Designing an antibody against a viral nonstructural protein

The target is a viral nonstructural protein, or possibly one domain of it: MKLYVLEHIETGKPASFIKDSFDDIVAIDYNEFEPVLAHSSYQDMVAILENNHVFLCSRLNKTKYVVKEIG

The starting binder is an antibody Fv with heavy and light chains: VH: QVQLQESGPGLVKPSETLSLTCAVSGHSSSSKYILGWIRQPPGRGLEWIGSINHNLITYTNPSLKSRATISVDTSKNQFSLKLNSVTAADTAVYYCARFSNRKSDYDYWGQGTLVTVSS VL: DIQLTQSPSFLSASVGDRVTIICRASQGIYFLLAWYQQKPGKAPKLLIYAADYLESGVPSRFSGSGSGTEFTLTISSLQPEDFATYYCQQSLSSVMTFGQGTKVEIK

Folding the sequences together gives this model.
């Protein structure tokens, strides 16, 4: 099964996610204490990055990230 | 509160197009949402057909992608399903639903409408 | 897409029993899982969202737990009105899949 991450084009680090104070799941820049955001759907990873996903928000600068297959 | 109601023919002939409309009424302050179609063959489980979100982006179950079209008419507060080239396997109760990520506003469902595909 | 597999598919239990239903996802879905109850001829009714949030008006005997790939719905003391089919649903994928269902019959 293919998995994708949102990889920062400058650092090579994968985006993390958090649960914020409004109970939203939010993609954030890599944080070593937070889990990495991974998903099997390329289309959904694009939607998350573009902030078009209903259940997953994004605080990422989308110009700094690419959807990258891992494994 | 949001209310949803399915409408359309209850009987469709094989090879024809199944066409359903969902009327959406009431109010929700959620700015991000999904309007979806779900079906359930008699005595079977729930199957997601597809959806259109608040930005008019559609997502369709890959098994139905070639046959299913979902559209919205915002002036009428309606969204629709067309399913082409139906067979007896498409006989099901069809539900429309609205989903959001807000507490106590997570989902709203229509009552469902049975569509039978038969000669 | 993300597959959800429920265990068991069929359950027979007595009033007052503790009932446990498991949902396993084919990939990590964080806590983006909902539980639904469905009775014959009715639309599904939301019980639990975000893995462990009890929907308003749902009896406290229902609870949810889990994260990642394994989730549990528990009914602490089964009541006659709990005779239904239960479904898990994930919302990580925009194609929001359901488990195959668990039919609970009262012995």
């Amino acid at each position: 099964m293919k998995l994708y991450v949102l990889e920062h084009i400058e650092t090579g680090k994968p985006a993390s996610f958090i649960k914020d104070s409004f109970d939203d799941i939010v993609a954030i820049d890599y944080n070593e204490f937070e889990p990495v955001l991974a998903h099997s759907s390329y289309q959904d990873m694009v939607a998350i990055l573009e902030n078009n996903h209903v259940f997953l928000c994004s605080r990422l600068n989308k110009t700094k990230y690419v959807v990258k297959e891992i494994g | 509160q949001v209310q949803l109601q399915e409408s359309g023919p209850g009987l469709v002939k094989p090879s024809e197009t199944l066409s359903l409309t969902c009327a959406v009424s009431g109010h929700s302050s959620s700015s991000k949402y999904i309007l979806g179609w779900i079906r359930q063959p008699p005595g079977r489980g729930l199957e997601w057909i597809g959806s259109i979100n608040h930005n008019l982006i559609t997502y369709t179950n890959p098994s139905l992608k070639s046959r299913a079209t979902i559209s919205v008419d915002t002036s009428k507060n309606q969204f629709s399903l067309k399913l082409n080239s139906v067979t007896a396997a498409d006989t099901a109760v069809y539900y429309c639903a609205r989903f959001s990520n807000r507490k106590s506003d997570y989902d709203y469902w229509g009552q469902g409408t049975l569509v039978t595909v038969s000669s | 897409d993300i597959q959800l597999t429920q265990s068991p598919s069929f359950l027979s239990a007595s009033v007052g029993d503790r009932v446990t239903i498991i949902c396993r996802a084919s990939q990590g879905i964080y806590f983006l899982l909902a539980w639904y109850q469905q009775k014959p001829g009715k639309a599904p009714k939301l019980l639990i969202y975000a893995a462990d949030y009890l929907e308003s008006g749902v009896p406290s005997r229902f609870s949810g737990s889990g994260s990642g790939t394994e989730f549990t719905l528990t009914i602490s003391s089964l009541q006659p009105e709990d005779f239904a089919t239960y479904y898990c649903q994930q919302s990580l994928s925009s194609v929001m899949t359901f488990g195959q269902g668990t039919k609970v019959e009262i012995k």

The site combines target residues in strands (F17, D24, I25), helices (Q43, D44, A47) and loops (M1, L37 to S40, N51 to L56). The light chain initially covers target F17, I25 and L37 to S40, the heavy chain meets N52 to V54, and both reach F55.

Numbering runs sequentially along each chain, and antibody residues are marked heavy or light. Each design is compared with the baseline, the best performer up to that point. All structures, and all verdicts on whether binding improves, weakens or holds, are computed rather than measured.

What does heavy S100→T + light S93→G do? It underperforms the starting design in silico. Both serines sit in CDR3 loops and only graze the target. The antibody now docks differently, with heavy T100 brushing target F22 and the light G93 backbone hydrogen-bonding to target S21. Branching and glycine can each alter a loop's shape, which may explain the move.

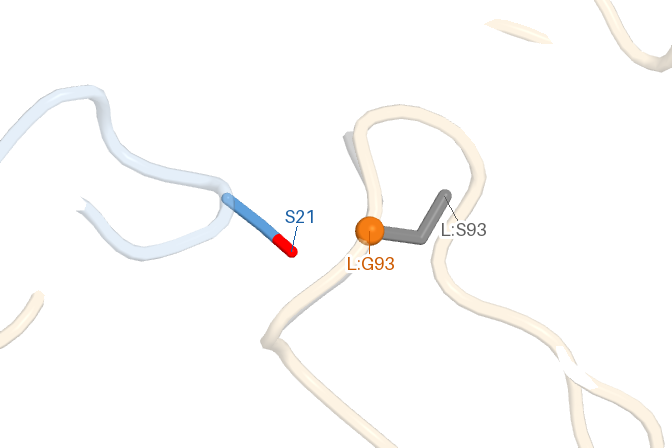
Light S93→G near target S21 with the designs superimposed; close-ups show old side chains in gray, new ones in orange and target residues in blue. In every panel, a dashed line is a polar contact in that particular model; the text counts only contacts that most of the models share.

How does heavy K32→L + heavy K103→N fare? In silico, it underperforms. Leucine at heavy 32 in CDR-H1 still rests against target V54, but the hydrogen bond to the target H53 backbone is gone. Neutral asparagine in CDR-H3 gives up the salt bridge to target D23, and heavy N101 loses its bond to target D24. These uncompensated polar losses probably account for the decline.

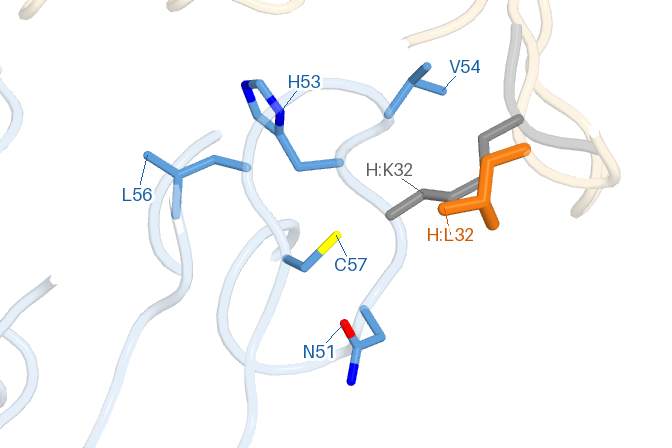
Heavy K32→L beside target N51, H53 and V54.

What comes of heavy K32→W + heavy F99→I? The pair underperforms by a wide margin in silico. Heavy K32 bonded to target H53, while heavy F99 in CDR-H3 only skimmed target V54 and F55. The variant cannot be placed reliably, so its contacts are unknown. Tryptophan may be too bulky, or isoleucine may support the loop poorly.

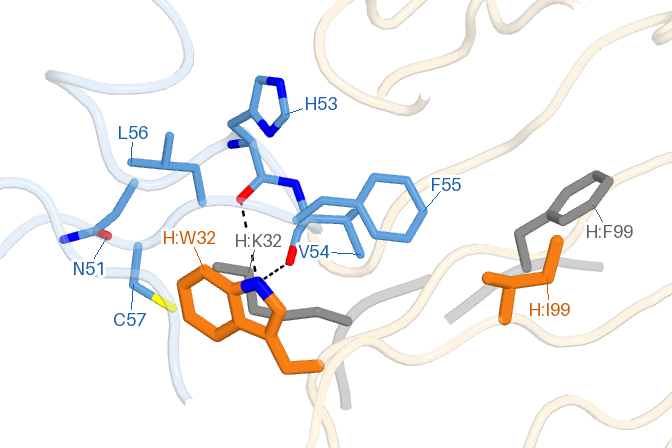
Heavy K32→W + heavy F99→I with target H53, V54 and F55.

And light L92→Y + light S94→G, both in CDR-L3? This design underperforms in silico. Light L92 lay against target H39 and L56 and made backbone hydrogen bonds to H39 and H53, while light S94 bonded to target D44. In the new, different pose, tyrosine meets target I18 and glycine grazes S21. Losing the serine hydroxyl and stiffness of the loop may help dislodge it.

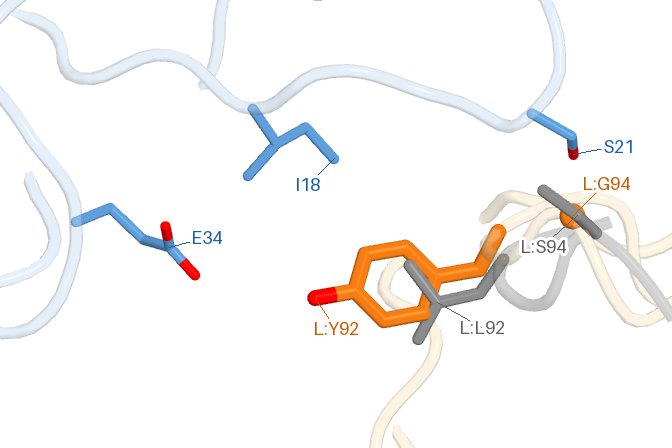
Light L92→Y + light S94→G near target I18 and S21, with the designs superimposed.

What happens with heavy I57→Y + light Y30→H? The baseline outperforms it in silico. Heavy I57 in CDR-H2 leaned on target N52, whereas tyrosine finds no lasting partner. Light Y30 in CDR-L1 covered target F17 and L37 and bonded to the A38 backbone; histidine lands by target I18 and I28 in another pose. Its smaller, more polar ring may suit the original hydrophobic patch less well.

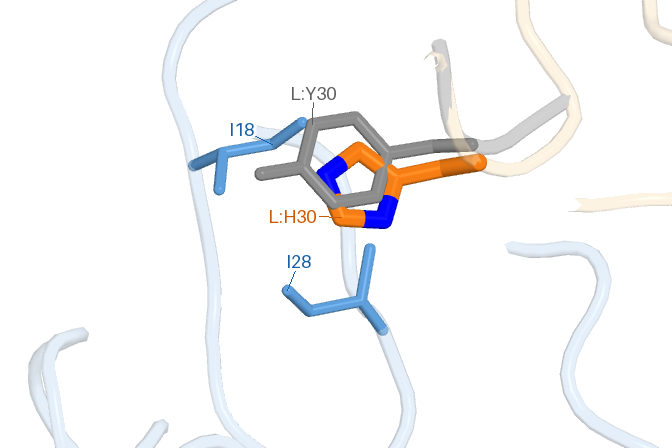
Light Y30→H near target I18 and I28, with the designs superimposed.

How about light Y30→R + light S93→K? It underperforms badly in silico, and no dependable docking emerges. Long, positive side chains replace a ring beside target F17 and L37 and a small serine near target H39 and D44. Burying charge against hydrophobic residues is a plausible cost, though the lysine could also contribute.

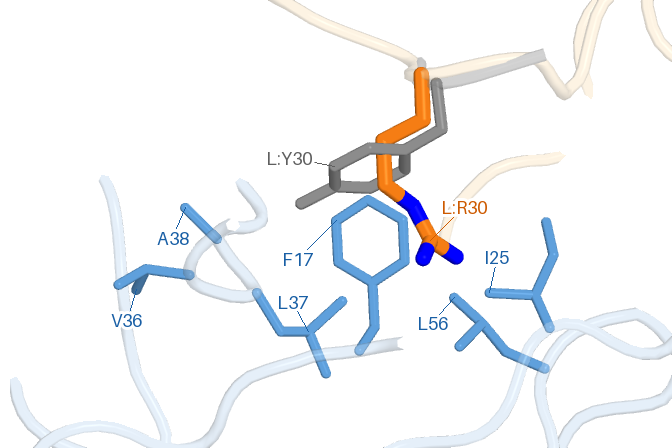
Light Y30→R with target F17, L37 and A38, the designs superimposed.

Where does heavy K32→Y + heavy I57→Y land? Far below the baseline, which outperforms it in silico. Heavy Y32 keeps contact with target V54 but lacks the lysine's bond to the H53 backbone, and heavy Y57 only brushes target N52. Heavy N101 gains a bond to the target V54 backbone, apparently too little to compensate. Both rings seem to add bulk without adding grip.

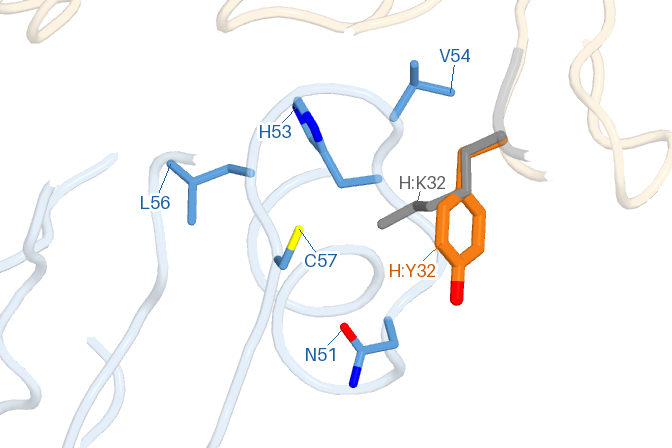
Heavy K32→Y beside target N51, H53 and V54.

What is the effect of heavy I57→P + heavy N101→Y? The design underperforms severely in silico, with its position on the target unresolved. Heavy I57 touched target N52, and heavy N101 in CDR-H3 bonded to target D24 while lying against F55. Proline could distort CDR-H2, and tyrosine could crowd the space asparagine occupied.

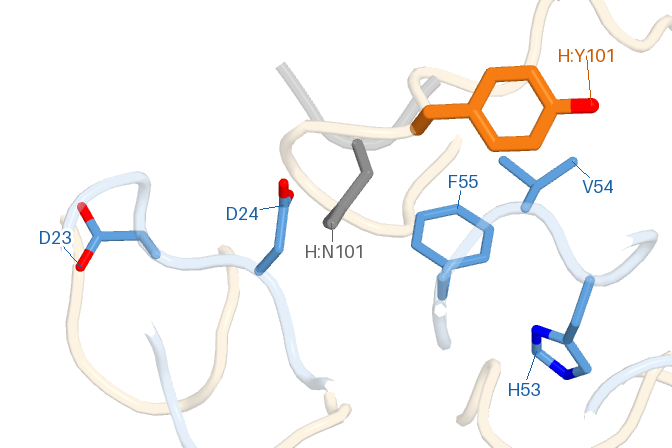
Heavy N101→Y with target D24, V54 and F55, the designs superimposed.

How does heavy H54→I + heavy N55→L perform? In silico it underperforms by a large margin, and the modelled docking is unreliable. In CDR-H2, heavy H54 lightly touched target N52 and V54, and heavy N55 hydrogen-bonded to N52. Leucine's side chain cannot make that bond, suggesting this edge of the site prefers a polar partner.

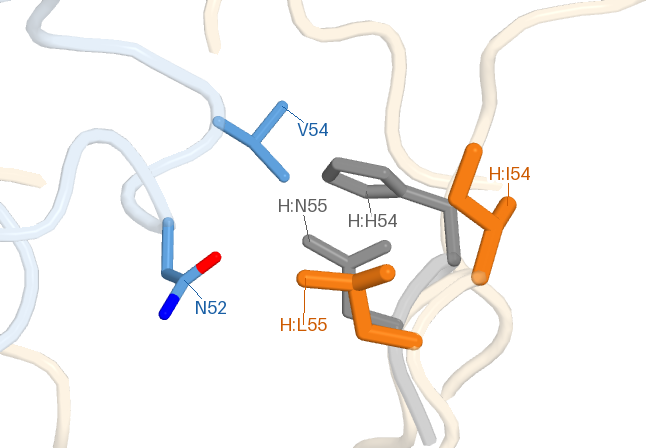
Heavy H54→I + heavy N55→L with target N52 and V54, the designs superimposed.

What does heavy Y33→W + light L32→E bring? It underperforms in silico. Tryptophan in CDR-H1 skims target V54 just as tyrosine did. In CDR-L1, light L32 lay against target I25 and F55, and glutamate now faces I25 and L56, an awkward setting for a charge. Heavy N55 settles against target N52, but heavy N101 loses target D24 and F55, and heavy K103 its salt bridge. Repulsion from the target's nearby aspartates may contribute.

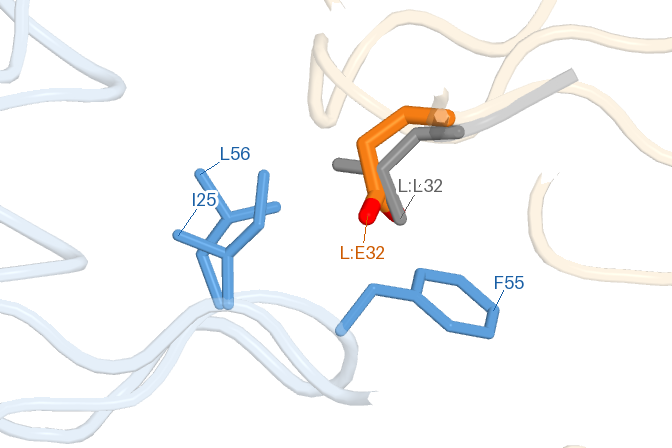
Light L32→E beside target I25, F55 and L56.

What follows from light Y30→I + light F31→S? The pair outperforms the baseline by a wide margin in silico and takes its place. Isoleucine keeps target F17 and picks up I25, giving up tyrosine's contact with L37 and bond to A38. Serine only grazes target K19 and I25, where phenylalanine pressed against both.

Elsewhere, heavy K32 gains hydrogen bonds to target N51, and the heavy T58 backbone gains one to target Q43. Heavy N53 and I57 let go of target N52, and heavy N101 loses its bond to target D24. A slimmer CDR-L1 may let the antibody seat better, though neither mutation can be credited alone.

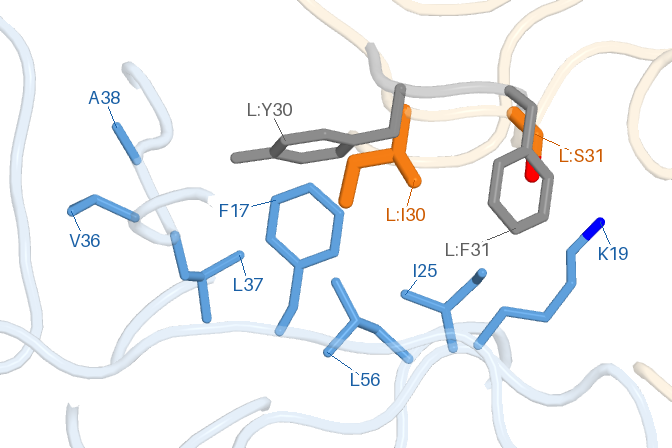
Light Y30→I + light F31→S with target F17, K19, I25 and L37.

From this baseline, what does light I30→R + light L92→F do? It underperforms sharply in silico. Arginine still lies against target F17 and I25, but brings charge to that greasy surface. Phenylalanine keeps leucine's backbone bonds and extends its contact from target H39 to L37 and L56. Despite gains elsewhere, including a bond from light S93 to target D44, heavy K32 loses target N51 and light Q27 loses target M1. Arginine is the likelier liability, having appeared here in an earlier setback too.

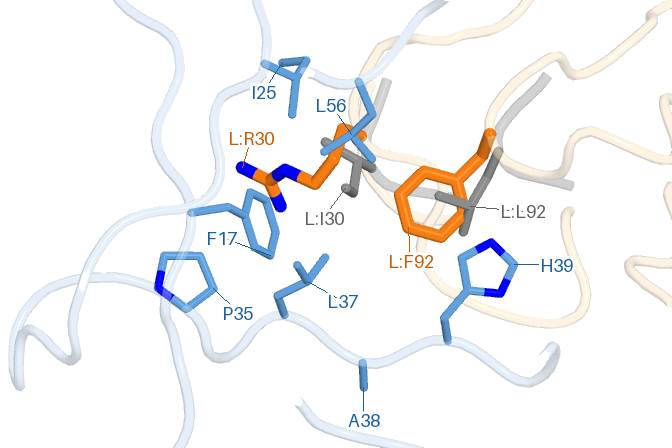
Light I30→R + light L92→F with target F17, I25, H39 and L56.

What about light S31→N + light S93→T? The baseline greatly outperforms it in silico. Both slightly larger residues make the same faint contacts as before, light 31 with target K19 and I25, light 93 with target H39 and D44. Heavy N101 regains its bond to target D24, while heavy K32 loses N51 and light Q27 loses the target S40 backbone. These shifts do not clearly explain so large a drop.

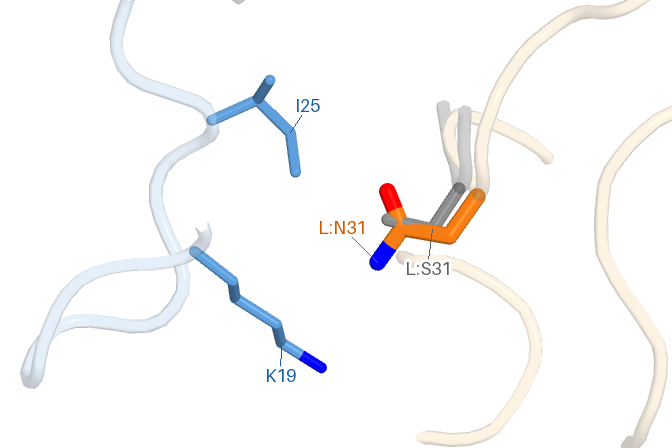
Light S31→N beside target K19 and I25.

How does light Q27→D + light L92→F turn out? It outperforms in silico and becomes the baseline. The shorter aspartate in CDR-L1 keeps a hydrogen bond to target S40 but no longer reaches its backbone or M1. Phenylalanine preserves the backbone bonds to target H39 and H53 and adds contact with L56.

Heavy I34 regains target F55, and heavy N53 and I57 return to target N52, while heavy K32 loses the N51 backbone and light M96 leaves F55. Fuller hydrophobic packing may help, although aspartate's share is unknown. The result also strengthens the case against arginine in the earlier light F92 design.

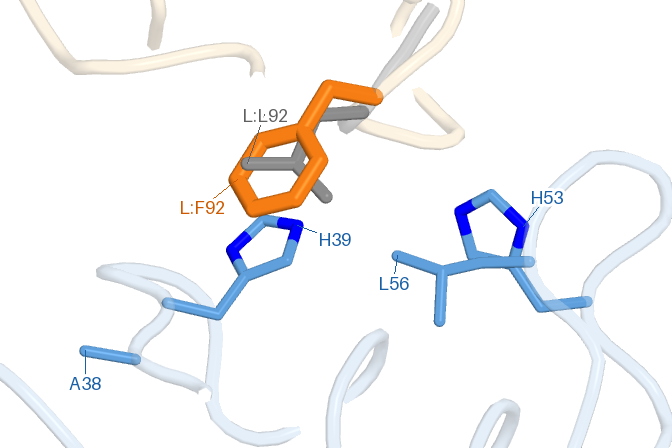
Light L92→F beside target H39, H53 and L56.

What results from heavy N101→V + light I30→W? It underperforms drastically in silico, leaving no trustworthy picture of the complex. Heavy N101 bonded to target D24 and lay against V54 and F55, and valine lacks its polar amide. Tryptophan may also overfill the spot isoleucine held by target F17 and I25.

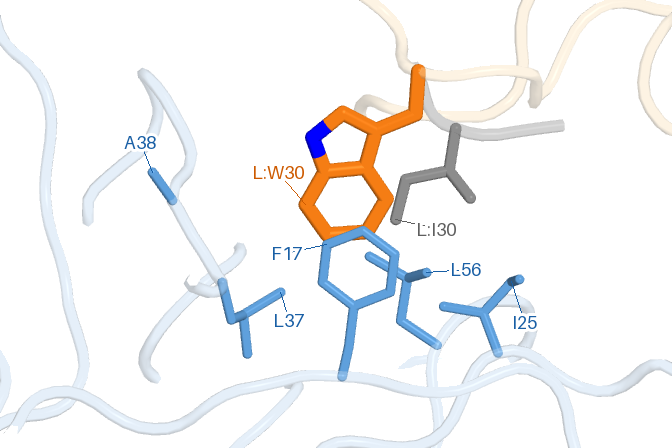
Light I30→W with target F17, I25 and L37.

And heavy N101→T + light S94→P? This design underperforms by a long way in silico, and its docking is uncertain. Threonine is polar but may be too short to reach target D24. Proline has neither the hydroxyl nor the backbone NH that serine can offer target D44, so it may release that end of CDR-L3.

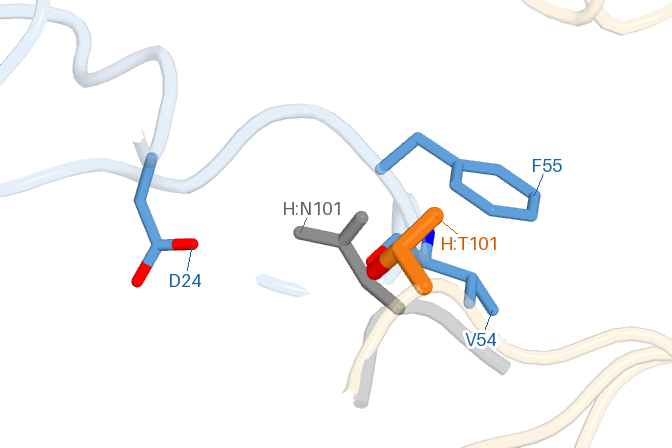
Heavy N101→T with target D24, V54 and F55, the designs superimposed.

What does heavy Y106→F + light F92→L do? In silico it underperforms markedly, with no reliable placement. Heavy Y106 in CDR-H3 rested against target F55, and light F92 against target H39 and L56. Earlier baselines docked with leucine at light 92, which casts suspicion on the missing tyrosine hydroxyl, but the contacts reveal no role for it.

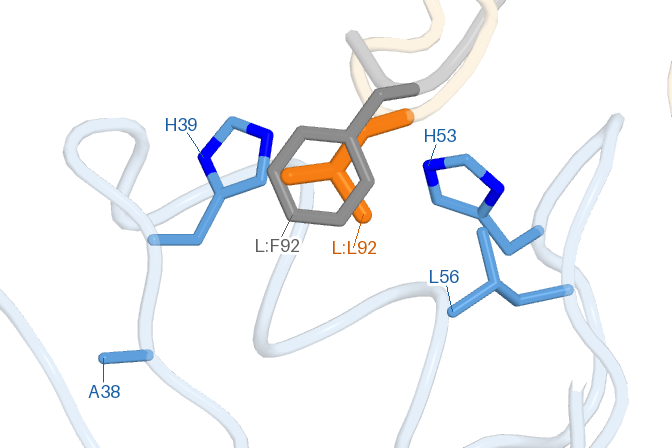
Light F92→L with target H39, H53 and L56.

Which design is best overall? It carries light Q27→D + Y30→I + F31→S + L92→F with the heavy chain unchanged. It far outperforms the start in silico, and its interface is predicted with confidence.

Its sequence is: VH: QVQLQESGPGLVKPSETLSLTCAVSGHSSSSKYILGWIRQPPGRGLEWIGSINHNLITYTNPSLKSRATISVDTSKNQFSLKLNSVTAADTAVYYCARFSNRKSDYDYWGQGTLVTVSS VL: DIQLTQSPSFLSASVGDRVTIICRASDGIISLLAWYQQKPGKAPKLLIYAADYLESGVPSRFSGSGSGTEFTLTISSLQPEDFATYYCQQSFSSVMTFGQGTKVEIK

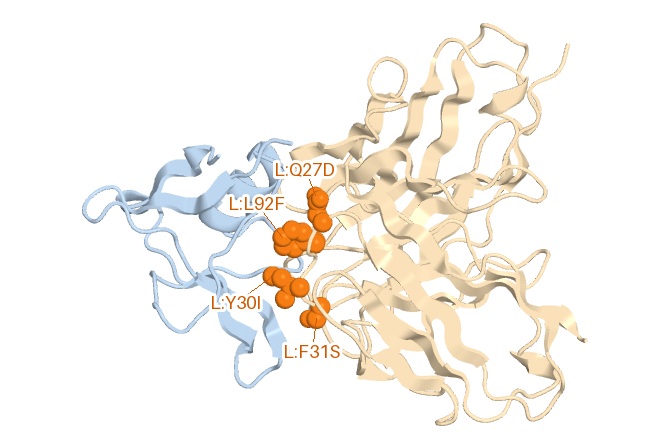
The final complex, with the target in pale blue, the binder in pale orange and side chains that differ from the start as orange spheres.

So what does this target want from a binder? Because mutations came in pairs, preferences at single positions remain inferences. The predictions favor a hydrophobic center, with heavy I34 and Y106 and light L32 around target F55, and phenylalanine at light 92 against target H39 and L56, its backbone bonded to H39 and H53. Beside target F17 and I25, they favor compact, nonpolar isoleucine at light 30 next to a small serine at light 31.

Around that center, they favor polar partners: heavy K32 for the target H53 backbone, heavy N53 and N55 for target N52, heavy N101 for target D24, light D27 for target S40, and light S93 and S94 for target D44. They disfavor charge at light 30 or 32, bulky rings at heavy 32 or 57, replacing heavy N101 or Y106, and glycine or proline in place of the CDR-L3 serines at 93 and 94.